# Tuning a helical minibinder against FliS

The target is the flagellar protein FliS from Clostridiaceae: MESGNNIKNAEYIDKIDIVQKYIEKAWKSFILCEFDSGMKYFGNIMAGLDEIITCIANINNKLKLNININYMLEILQKLEKSITIKDYVYSADLLKYEIDPILRKWKELLA

The starting design is a 73-residue minibinder: SLAEIRTVIKALRIRYYEDQLQAGPIEAARLREEIEQGIGGGDVEARRRRIEDIERELVEAEALKAEVKAEMQ

The binder lays its first helix across a helical face of FliS. This site combines nonpolar target residues, including F42, M46, I53, L73 and L76, with charged ones such as D50 and E80. Nothing here has been assayed: all structures and effects on binding are a model's predictions.

Each candidate makes one substitution in the working design, the best sequence so far, and is compared with it.

## The middle and N-terminal end of helix 1

R13D, in the middle of the helix, greatly reduces predicted binding. The arginine lies against target M46 and A47 and forms a salt bridge with D50, whereas the aspartate variant cannot be placed reliably. A likely cause is that a short acidic side chain gives up the packing and brings negative charge toward D50.

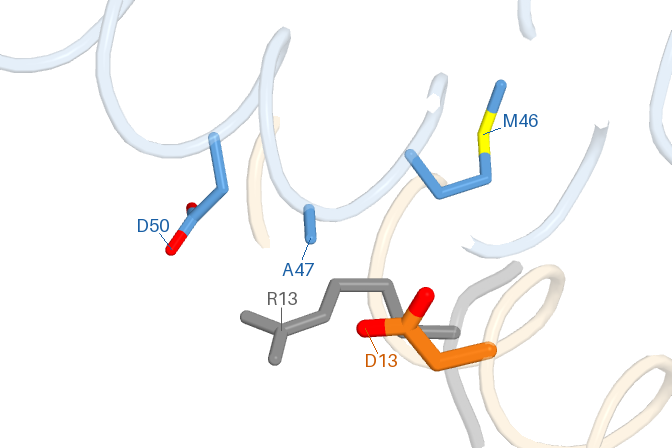
R13D is shown with the old side chain in gray, the new one in orange, and target M46, A47 and D50 in blue. Only one of the repeated predictions is pictured each time, with dashes for its possible hydrogen bonds; a bond that most other predictions lack is treated as absent in the text.

R6P, nearer the N-terminus, scores far below the working design. R6 rests on target I53, and with proline the model finds no convincing complex. Proline lacks the backbone NH needed for helical hydrogen bonding, so it probably distorts the binding helix.

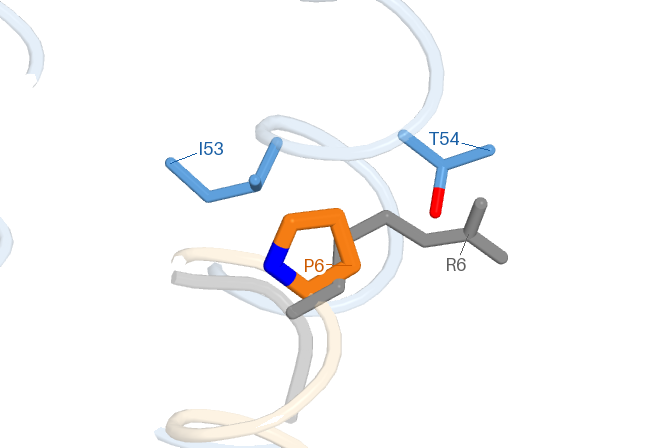
R6P is shown beside target I53 and T54.

A11T improves predicted binding and enters the working design. Both alanine and threonine only graze target E80 from this mid-helix position, so the contacts do not explain the gain.

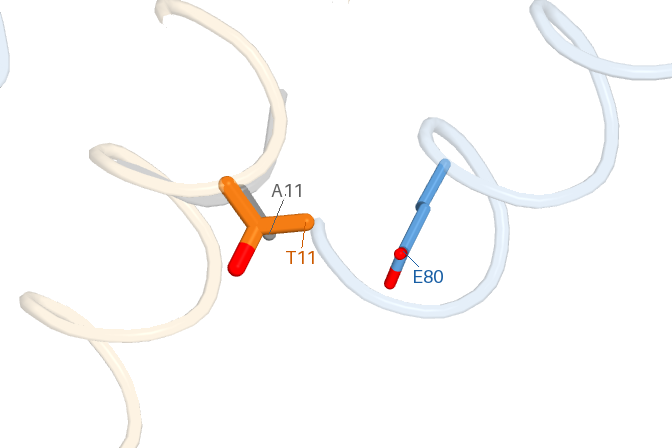
A11T is shown with target E80.

With S1W, predicted affinity is much lower. The serine sits just ahead of the helix, brushing target I69, N70 and L73, and the tryptophan variant has no dependable binding mode. The large ring may be hard to accommodate there.

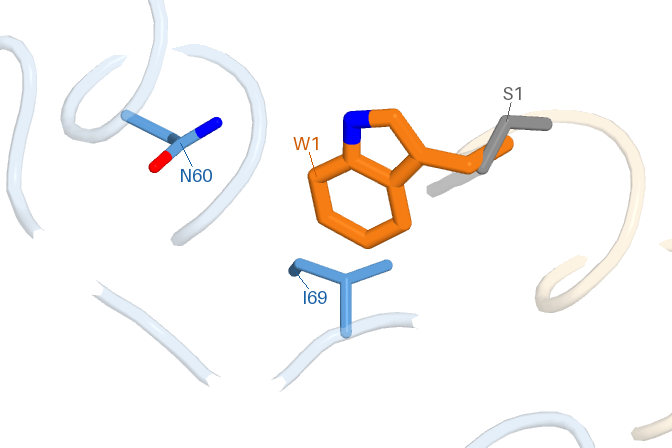
S1W is shown near target N60 and I69.

I9Y is predicted to bind far more weakly. Isoleucine nestles among target L49, D50, I53 and L76 at the centre of the site, while tyrosine leaves the binder's placement uncertain. Its long, hydroxyl-tipped ring is probably too large for this mostly nonpolar space.

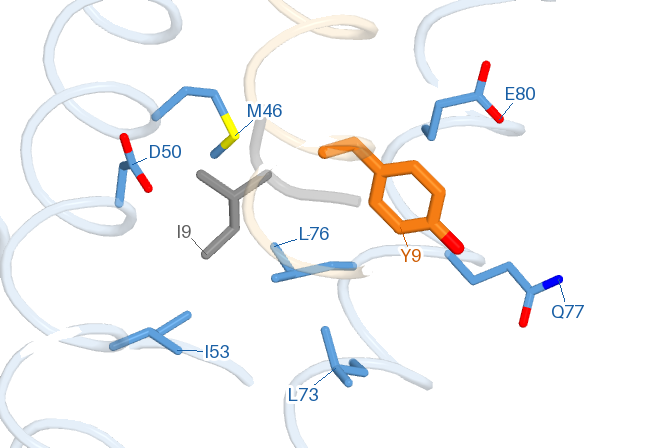
I9Y is shown among target residues including M46, D50, I53 and L76.

## The patch around target L73

E4A leaves predicted binding essentially unchanged, so E4 stays. Alanine leans on target L73 as glutamate does, suggesting that this contact has little need of the carboxylate.

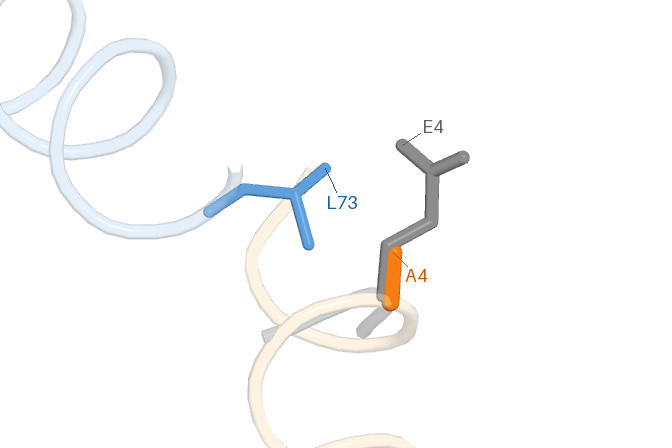
E4A is shown next to target L73.

I5V scores above the working design and is carried forward. Isoleucine reaches target I53, I69, M72, L73 and L76. Valine, one carbon smaller, keeps only I53 and L73, but binder L2 now also meets I53. Trimming the side chain may let this end of the helix settle more comfortably.

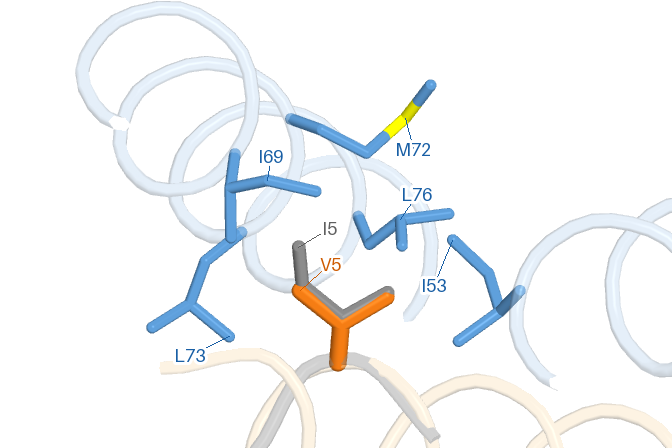
I5V is shown with target I53, I69, M72, L73 and L76.

V5F sharply lowers predicted affinity. Phenylalanine keeps valine's partners and adds target I69, M72, L76 and W106. Meanwhile binder V8 picks up target L73, and binder R6 loses I53. The ring plausibly wedges the helix out of its preferred position: touching more residues need not mean fitting better.

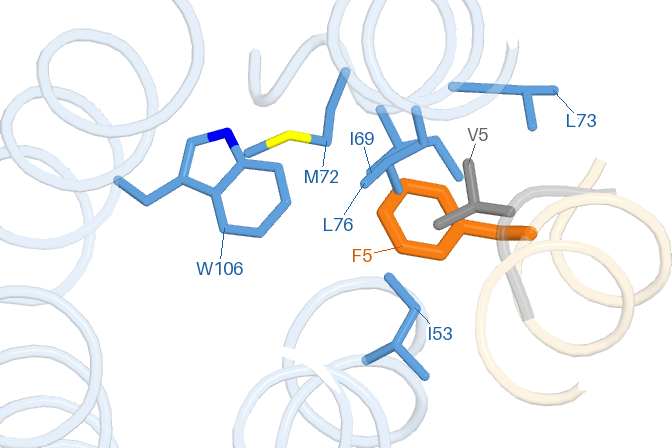
V5F is shown among target I53, I69, M72, L73, L76 and W106.

## The surface near target M39 and F42

Y16A is predicted to bind much more tightly and joins the working design. Tyrosine presses against target M39, K40 and G43, whereas alanine just skims M39, F42 and G43. Elsewhere, binder I9 gains target M46, and binder D19 gains M39 while nearing the like-charged D36. Removing the ring seems to let the helix lie closer, so that other side chains can engage.

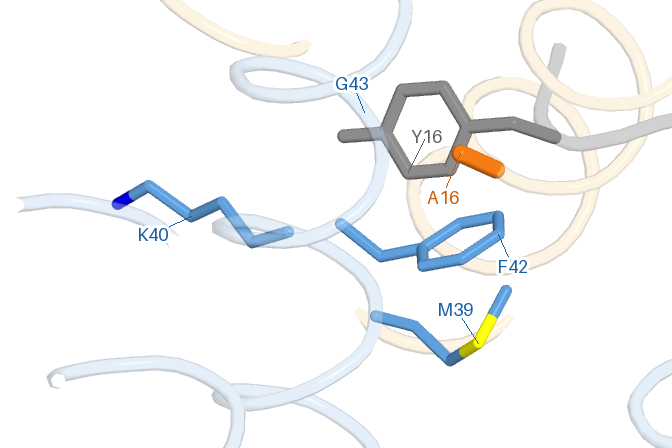
Y16A is shown with target M39, K40, F42 and G43.

A16H reduces predicted binding. Histidine makes fuller contact with target M39 and G43, and binder L2 and R6 gain target I69 and I53, respectively. However, binder I9 loses M46 and binder L12 loses F42 and L79. Like tyrosine, this ring appears to prop the helix away from the nonpolar centre.

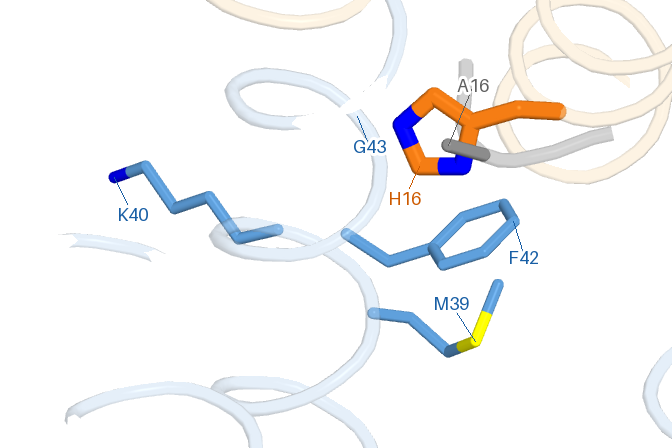
A16H is shown facing target M39, K40, F42 and G43.

R15I scores about level with the working design and is not kept. Arginine's hydrogen bond to target T84 gives way to glancing contacts with M39, I83 and T84. That bond may contribute little, as is common where water can take its place.

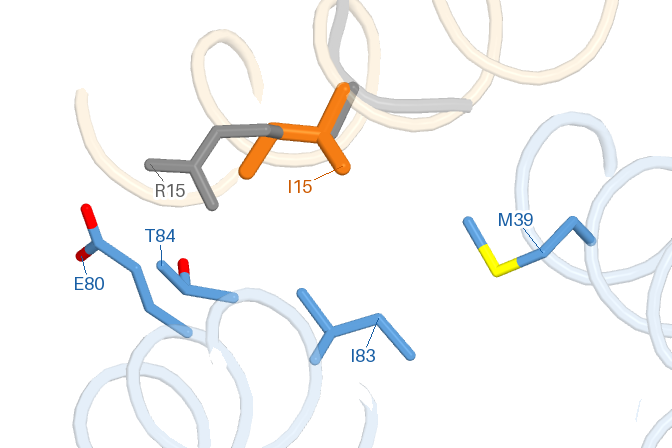
R15I is shown near target M39, E80, I83 and T84.

For L12I, predicted affinity is lower. Both side chains contact target F42, M46, L79 and E80, but isoleucine trades I83 for L76. New contacts from binder R15 to I83, A16 to F42 and D19 to Y88 do not compensate, nor does D19's separation from target D36. Branching next to the backbone probably suits this pocket less well than leucine's shape.

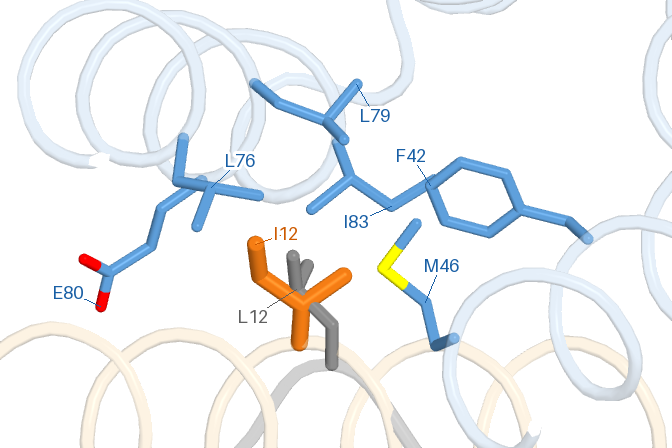
L12I is shown among target F42, M46, L76, L79, E80 and I83.

## The polar edges

Predicted binding is about the same with K10G, and the lysine stays. Glycine loses lysine's packing and salt bridge with target D50. Binder R13 also lets go of D50, and binder I9 of I53. These salt bridges therefore seem dispensable, which suggests that R13D suffers more from repulsion or lost packing than from a missing bridge.

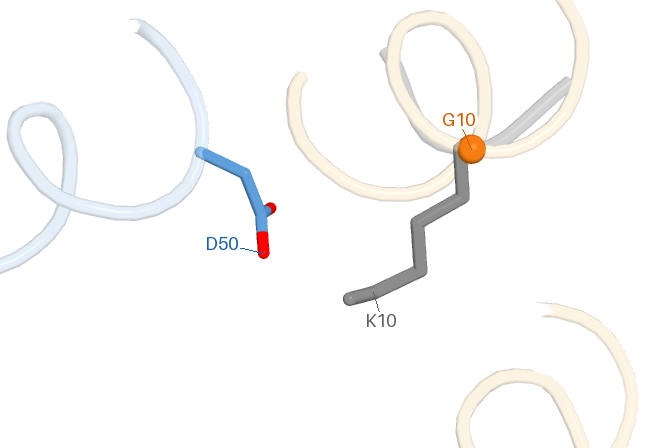
K10G is shown with target D50.

R6Q makes no appreciable difference to predicted affinity and is set aside. In the current working design, R6 donates a hydrogen bond to target T54, and glutamine bonds to the same residue. Positive charge appears unnecessary here, consistent with a backbone explanation for R6P.

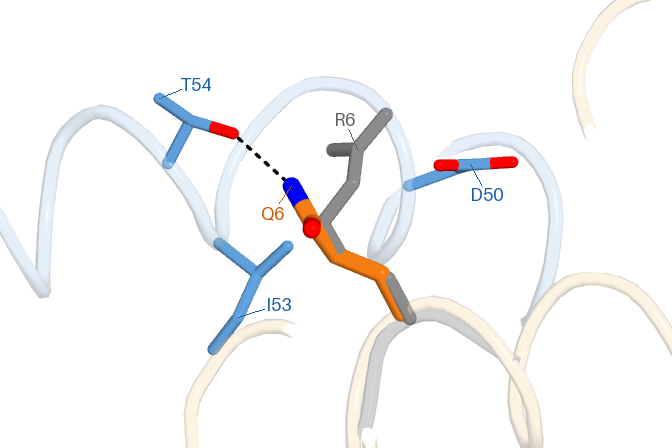
R6Q is shown beside target D50, I53 and T54.

D19E, farther along helix 1, leaves predicted binding unchanged, so D19 remains. Glutamate keeps the contact with target M39, escapes the nearby negative charge of D36 and forms a salt bridge with K86. These attractive-looking changes bring no clear benefit, perhaps because water screens charges at the rim.

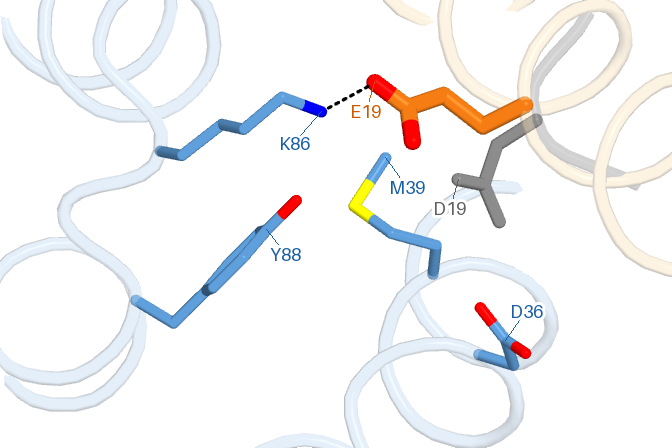
D19E is shown with target D36, M39, K86 and Y88.

K10H scores on a par with the working design and is not adopted. A hydrogen bond to target D50 replaces the lysine's packing and salt bridge. Together with the glycine candidate, this points to a tolerant position.

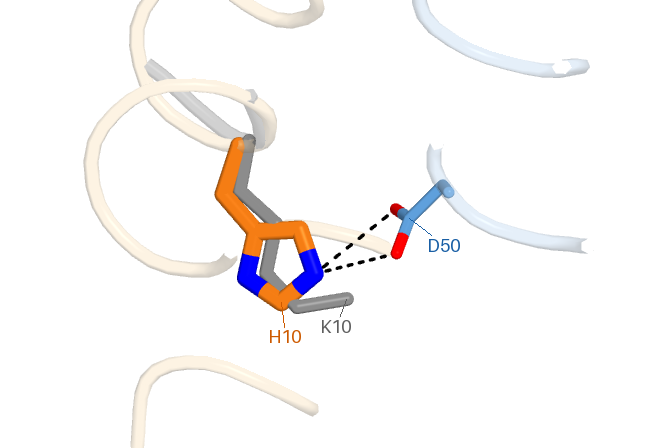
K10H is shown next to target D50.

## The nonpolar centre

I9T is predicted to bind more weakly. Threonine retains target M46, L49 and D50 but no longer reaches I53 or L76, and binder L2 also loses I53. A smaller, polar side chain probably underfills the space that tyrosine seems to overfill.

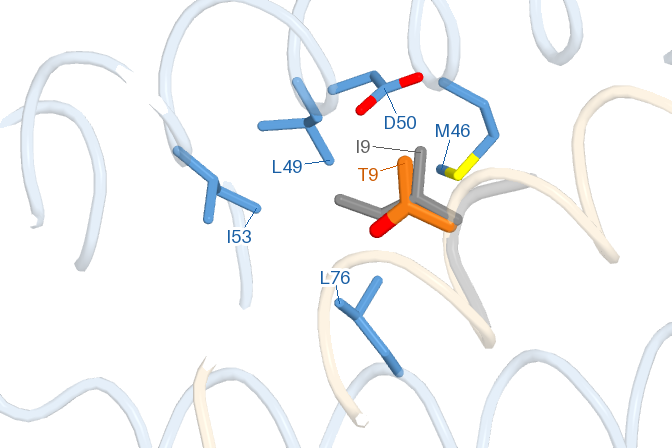
I9T is shown among target M46, L49, D50, I53 and L76.

L12F scores below the working design. Phenylalanine keeps target F42, M46, L79 and E80 but, like isoleucine, exchanges I83 for L76. The shared pattern suggests that leucine's fit toward I83 matters more than hydrophobic bulk.

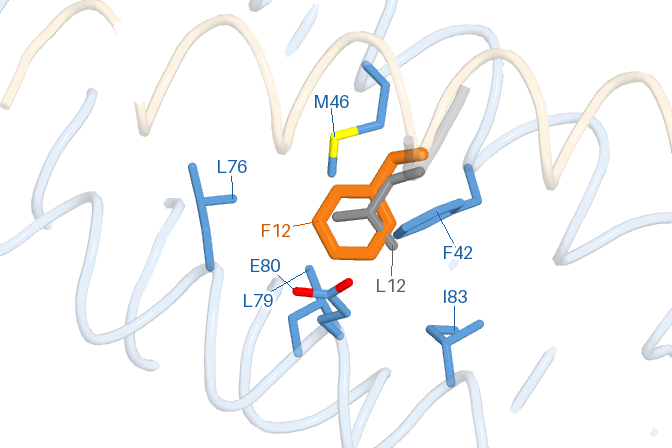
L12F is shown with target F42, M46, L76, L79, E80 and I83.

## The whole interface

The best design combines A11T, I5V and Y16A. It scores far above the start, and its interface is modelled with confidence.

Its sequence is: SLAEVRTVIKTLRIRAYEDQLQAGPIEAARLREEIEQGIGGGDVEARRRRIEDIERELVEAEALKAEVKAEMQ

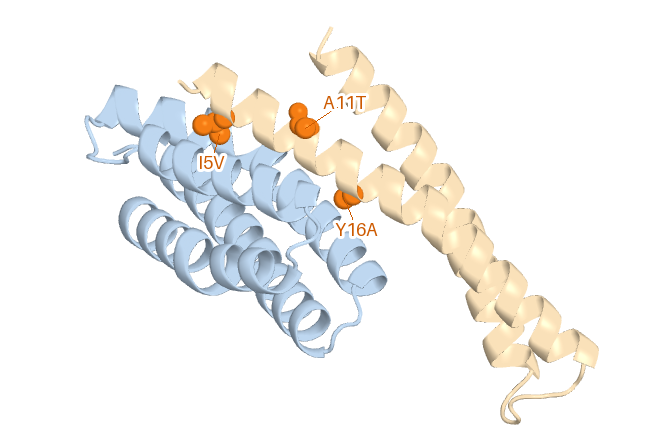
The final complex is shown with the target in pale blue, the binder in pale orange, and side chains that differ from the start as orange spheres.

Against FliS, the predictions favor an unbroken helix carrying a stripe of well-sized aliphatic side chains. Binder I9 and L12 form its centre, with isoleucine spanning target M46, L49, I53 and L76, and leucine reaching F42, L79 and I83. Smaller residues are preferred on either side: valine at position 5, against target I53 and L73, and alanine at 16, opposite G43. Arginine is favored over aspartate at 13, near target D50, and threonine over alanine at 11, for reasons that remain unclear.

Binder positions 4, 10, 15 and 19 tolerate the substitutions tried, and 6 accepts glutamine, so individual polar contacts there seem to matter less than the fit of the stripe. The predictions argue against rings at positions 1, 5, 9, 12 and 16, proline at 6, threonine at 9, isoleucine at 12 and negative charge at 13.